Biochemist: A glutamate on a helix of our target, a BlaI/MecI/CopY family transcriptional regulator from Bacteroidota, faces a pair of serines on our nanobody. What else does the model show?

Target sequence: MKPTESELEILQVLWANGPSTVRQVNEQLSQAKEVGYTTTLKLMQIMHEKGLLSRTEEGRYHIYQALIGEAETQQHLLDRFVDTAFRGSAMKLVMQALGNSKATPQELAALQRLIDNLNPENN

Starting nanobody: QVQLVESGGGLVQAGGSLRLSCAASERTSSRYSMGWFRQAPGKEREFVAAISSSGRYTDYADSVKGRFTISRDNNKNTISLQMNSLKPEDTAVYYCAARSYYGAVTSTDLADHWGQGTQVTVSS

This is the structural model for those sequences.
Amino acid sequence: MKPTESELEILQVLWANGPSTVRQVNEQLSQAKEVGYTTTLKLMQIMHEKGLLSRTEEGRYHIYQALIGEAETQQHLLDRFVDTAFRGSAMKLVMQALGNSKATPQELAALQRLIDNLNPENN
Amino acid sequence: QVQLVESGGGLVQAGGSLRLSCAASERTSSRYSMGWFRQAPGKEREFVAAISSSGRYTDYADSVKGRFTISRDNNKNTISLQMNSLKPEDTAVYYCAARSYYGAVTSTDLADHWGQGTQVTVSS
């Protein structure tokens, strides 16, 4: 299971702003596109049920926080991408990436870190 | 396939402290949210605490906030539950749980893997 695009957008707001009410999240999402308050409310309630957000009461409002981090989310998406597109082969990912570009030393270092994170022998 | 083994349970007087530990088989630390649940006699298993795969994000049941602390050592594939200011109501079998898919293990329905449990008894 992976987060939906809408769930990622909500997580991005919470990662940037910290604990927030539904209204605060909705107001920030509304800067980029039209989204209704009720839609944001329903998504955040579902995300709480799915273990993506914690929820606490503060007065008459619920305050939500993310329960998974940006790096963890990126790692899970990468793991899924390798599994689905490259049949779990980190070597195929490396070969495809190197074949598509002239990598800078900085890009090669970043790719090496990705390989280290995917390869159980380096962990 | 992950295996979870709890340890550290025992008998303790009210007001005391106890530290539970859960050892996971070799490959859980970077992929799994892990957590603690407990089950008192005659009651349903309930959420106690969860920690994200990185260890950075935690959640707690209201009944244990401020008294219990979950922590994670990914180098040793373990999580721990430090239980302070224990009450007789904390008496239960404590279970380690893991969730192998995206998200925190904050309810029994979300857990993919369970340990065998360790008994904690808090006497008055």

Structural biologist: Every structure and binding effect here is predicted, not measured. Numbering runs sequentially along each chain, without an antibody scheme. The glutamate is E72, hydrogen-bonded to the binder's S53 and S54 in CDR2. Binder Y57 lies along target L67, I68 and G69, while CDR3 reaches target K50, G51, H76 and the N-terminus. We compare each mutant with the baseline, the best design so far.

Biochemist: What does L to F at position 110 do?

Structural biologist: The calculation has no preference. In CDR3, leucine rests against target K50, and the larger ring also reaches E49. Binder Y57 picks up target A66, but binder S53 loses its backbone hydrogen bond to E72. We keep leucine.

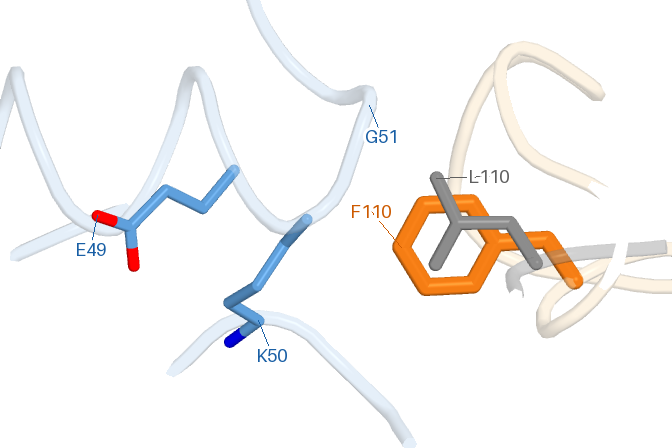
L to F at position 110 beside target E49, K50 and G51, with the old side chain gray, the new one orange and target residues blue. These views use one predicted model apiece and draw its polar contacts as dashes; the discussion ignores those that don't recur across predictions.

Biochemist: And Y to T at position 102?

Structural biologist: That is disfavored by the calculation. This CDR3 tyrosine covers target M1, P3 and H76. Threonine touches K2 and P3 and hydrogen-bonds to H76 and the M1 backbone, which apparently cannot replace a broad ring.

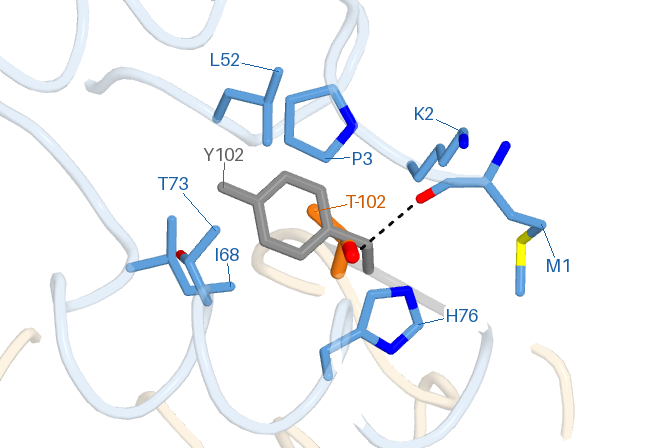
Y to T at position 102, near target M1, K2, P3 and H76.

Biochemist: How about R to V at position 27 with Y to I at position 102?

Structural biologist: The calculation disfavors the pair. Position 27, in CDR1, has no lasting target contact either way. Isoleucine leaves target M1 and sits against P3, L52, I68, T73 and H76. If it is responsible, hydrophobicity alone is not enough here.

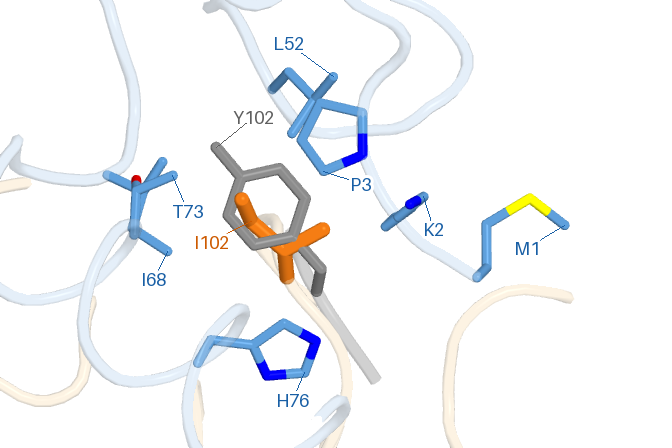
Y to I at position 102, among target P3, L52, I68, T73 and H76.

Biochemist: What happens with D to M at position 59?

Structural biologist: It is strongly disfavored. The CDR2 aspartate sits against the target's S54 and L67, whereas the mutant cannot be placed with confidence. Perhaps this spot needs a short, polar side chain.

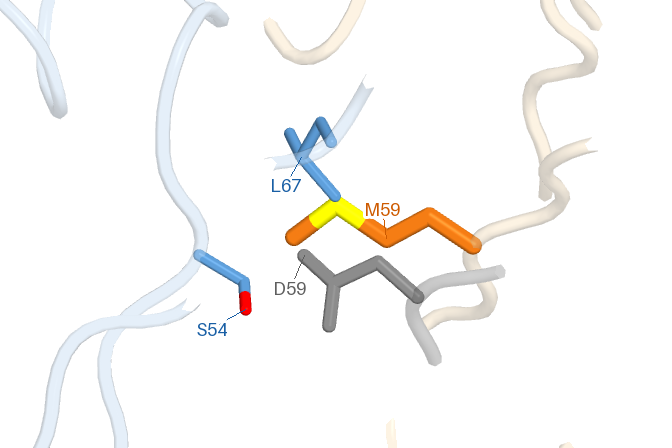
D to M at position 59, beside target S54 and L67.

Biochemist: And S to A at the binder's position 54?

Structural biologist: The outcome is essentially unchanged. Alanine only grazes target E72, losing the serine's hydrogen bond, and the backbone bond from binder S53 goes too. Those bonds seem dispensable.

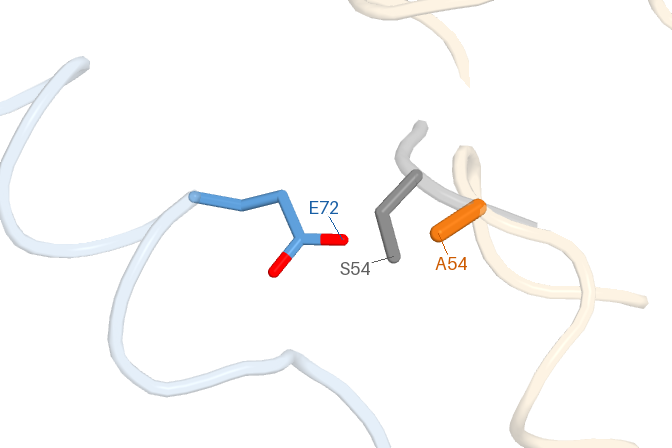
S to A at position 54, near target E72.

Biochemist: What about R to I at position 27 with S to R at position 53?

Structural biologist: Neither favored nor disfavored. Position 27 still has no stable contact. Arginine trades the serine's hydrogen bonds to target E72 for packing and a salt bridge, perhaps an even exchange given the cost of ordering a long side chain.

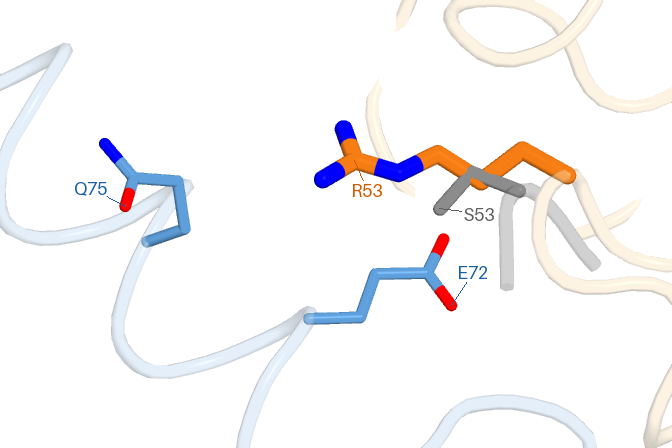
S to R at position 53, near target E72 and Q75.

Biochemist: How does Y to F at position 57 fare?

Structural biologist: It ties with the baseline. Both rings lie along target L67, I68 and G69, suggesting that the hydroxyl adds little.

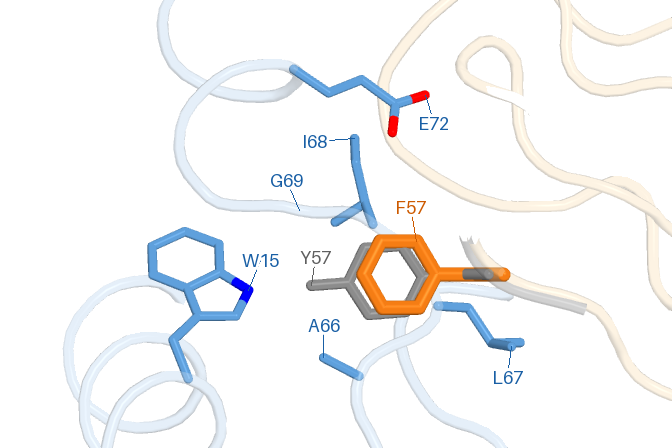
Y to F at position 57, along target L67, I68 and G69.

Biochemist: And Y to E at position 102?

Structural biologist: The calculation disfavors it. Glutamate keeps target M1 and P3, hydrogen-bonds to the K2 backbone and forms a salt bridge with R80, but loses H76. Charge pairing appears a poor substitute for the ring.

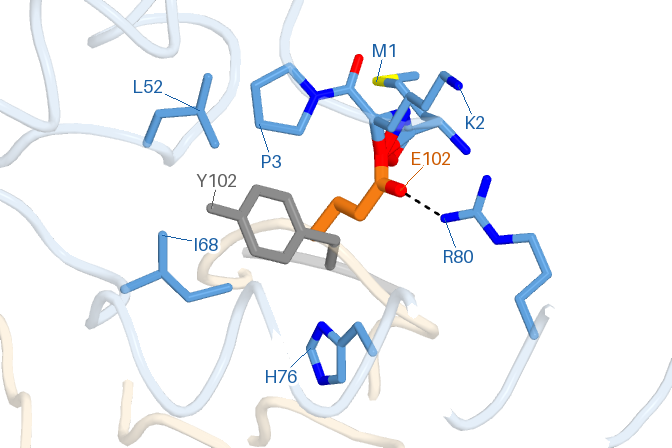
Y to E at position 102, near target M1, K2, P3 and R80.

Biochemist: What of R to K at position 27 with Y to K at position 102?

Structural biologist: This mutant is disfavored. Position 27 again makes no consistent contact. At 102, lysine merely brushes target K50, L52 and H76, so losing the tyrosine's packing is the likelier cause.

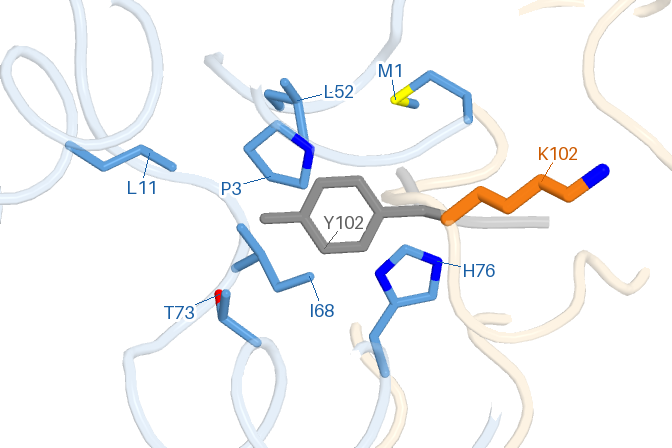
Y to K at position 102, near target P3, L52 and H76.

Biochemist: And S to V at position 52 with Y to S at position 102?

Structural biologist: The calculation strongly disfavors them. Originally, binder S52 in CDR2 skims target L67 and E72, and Y102 covers M1, P3 and H76. The mutant has no reliable binding geometry, so I cannot apportion the blame.

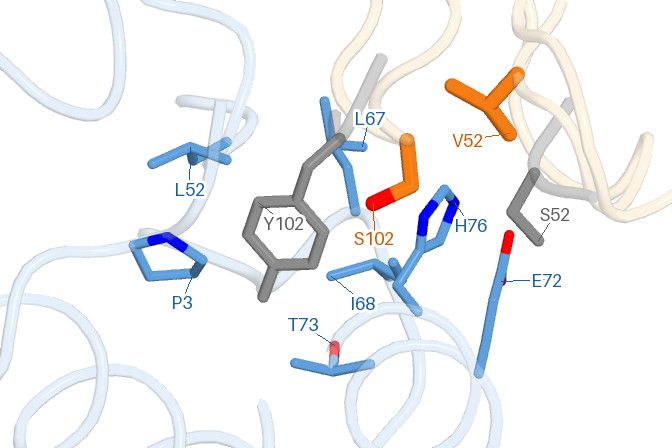
S to V at position 52 and Y to S at position 102, with target P3, L67, E72 and H76.

Biochemist: What about R to V at position 27 with S to E at position 52?

Structural biologist: They come out about level with the baseline. Position 27 remains unengaged. Where serine scarcely reached the target, glutamate brings a negative charge near E72, with no evident net penalty.

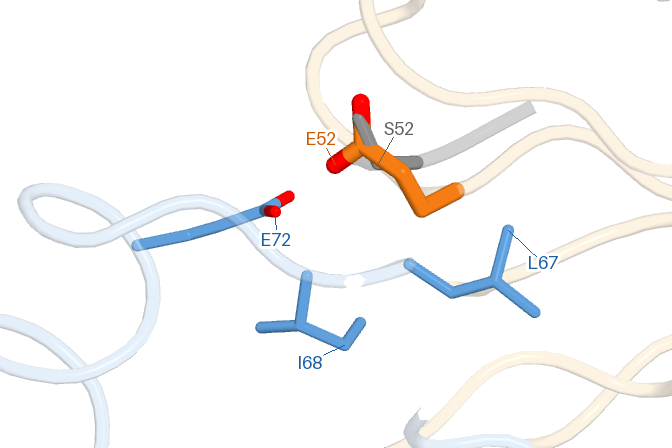
S to E at position 52, near target L67, I68 and E72.

Biochemist: And S to D at the binder's position 54?

Structural biologist: It is favored by the calculation and becomes the baseline. Aspartate replaces a hydrogen bond to target E72 with a nearby like charge, and binder S53 loses its backbone bond, while binder Y57 gains target A66. These contacts do not explain the improvement.

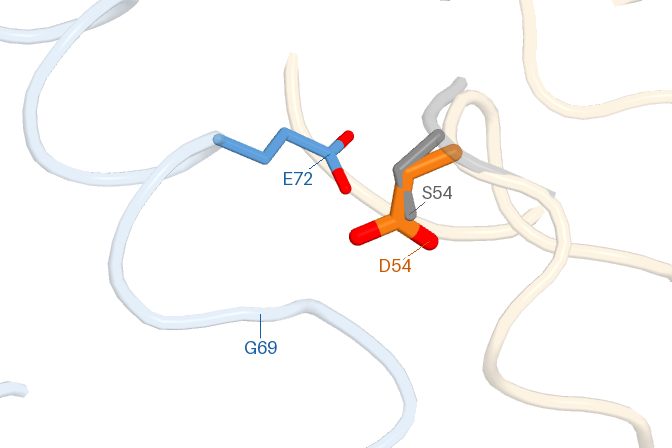
S to D at position 54, near target G69 and E72.

Biochemist: What does A to I at position 104 do?

Structural biologist: It is heavily disfavored. This CDR3 alanine touches target L67 and makes a backbone-to-backbone hydrogen bond with G51. With isoleucine, no convincing complex emerges, plausibly because its branched bulk prevents that close approach.

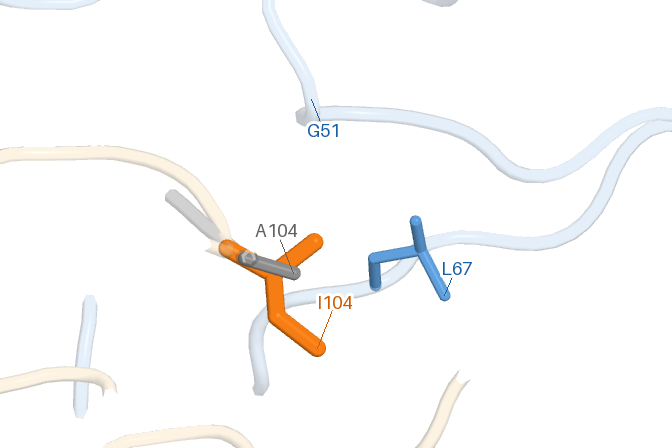
A to I at position 104, beside target G51 and L67.

Biochemist: How about Y to R at position 57 with Y to S at position 102?

Structural biologist: The calculation disfavors this by a wide margin. Arginine keeps the tyrosine's contacts from target A66 to G69 and hydrogen-bonds to the A66 backbone. In this baseline, Y102 nestles among target P3, L52, I68, T73 and H76, hydrogen-bonding to T73; serine reaches only M1, packing there and bonding to its backbone. Binder Y101 gains target H76, and binder S53 regains its backbone bond. I suspect the lost ring at 102, though neither mutation is tested alone.

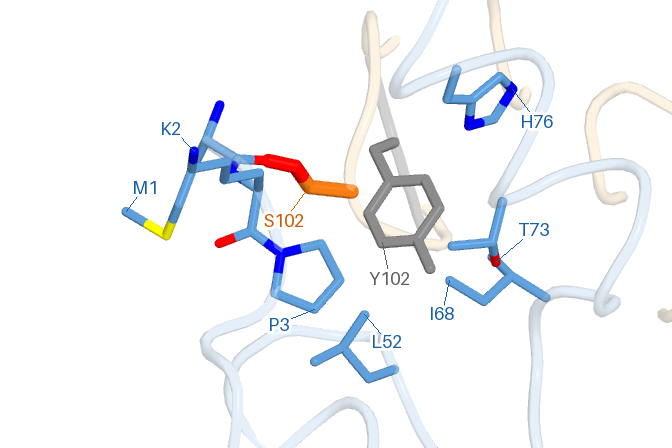
Y to S at position 102, with target M1, P3, L52, I68, T73 and H76.

Biochemist: And S to N at position 52 with A to S at position 104?

Structural biologist: The pair is favored, and both mutations enter the baseline. Serine at 52 only grazed target L67, whereas asparagine's amide hydrogen-bonds to E72. The small serine at 104 preserves the G51 backbone bond and L67 contact. Binder R31 in CDR1 also gains a salt bridge with target D79. Either mutation, or both, could be responsible.

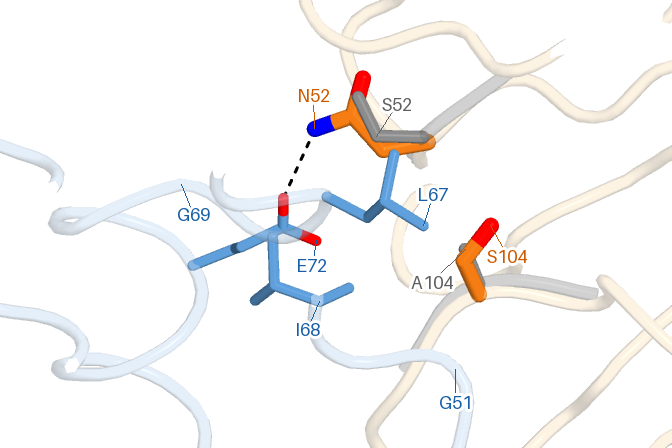
S to N at position 52 and A to S at position 104, with target G51, L67 and E72.

Biochemist: What about S to A at position 53 with Y to F at position 101?

Structural biologist: The calculation is indifferent, so the baseline stands. Alanine gives up the serine's hydrogen bond to target E72, while binder N52 now packs there. Neither ring at 101, in CDR3, holds a contact, and the binder's R31 salt bridge disappears without evident net cost.

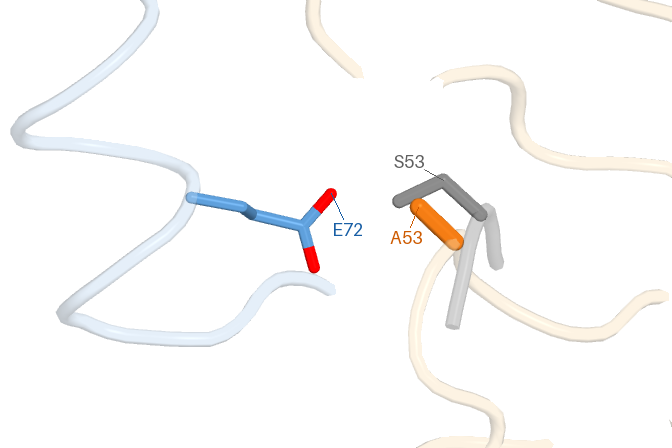
S to A at position 53, near target E72.

Biochemist: Which design comes out best overall?

Structural biologist: The one carrying S to N at position 52, S to D at position 54 and A to S at position 104. It is strongly favored over the start, although its predicted interface is only moderately confident.

Final nanobody: QVQLVESGGGLVQAGGSLRLSCAASERTSSRYSMGWFRQAPGKEREFVAAINSDGRYTDYADSVKGRFTISRDNNKNTISLQMNSLKPEDTAVYYCAARSYYGSVTSTDLADHWGQGTQVTVSS

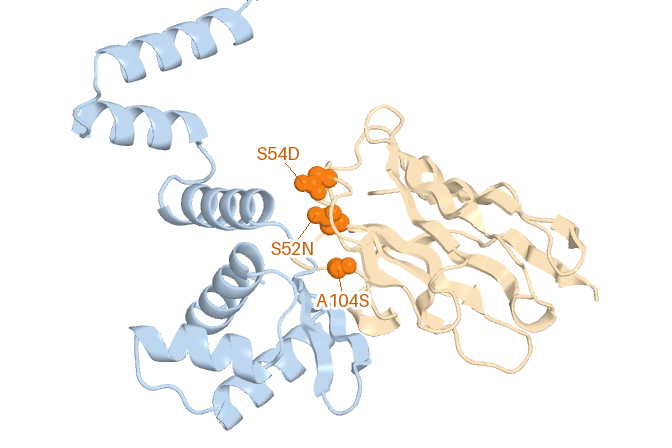
The final complex, with the target pale blue, the binder pale orange and side chains that differ from the start as orange spheres.

Biochemist: So what does this target want from a binder?

Structural biologist: The predictions favor tyrosine at binder position 102, against target P3, L52, I68, T73 and H76, and a small residue at 104, where the backbone meets target G51. They support keeping D59 beside target S54 and L67, and accept either tyrosine or phenylalanine at 57. Binder R99 and L110 contact target K50.

Around target E72, they favor binder D54, for unclear reasons, and N52 when paired with S104, while position 53 appears tolerant. They argue against methionine at 59, isoleucine at 104, and trading the ring at 102 for a small, aliphatic or charged side chain, even one that adds a hydrogen bond or salt bridge.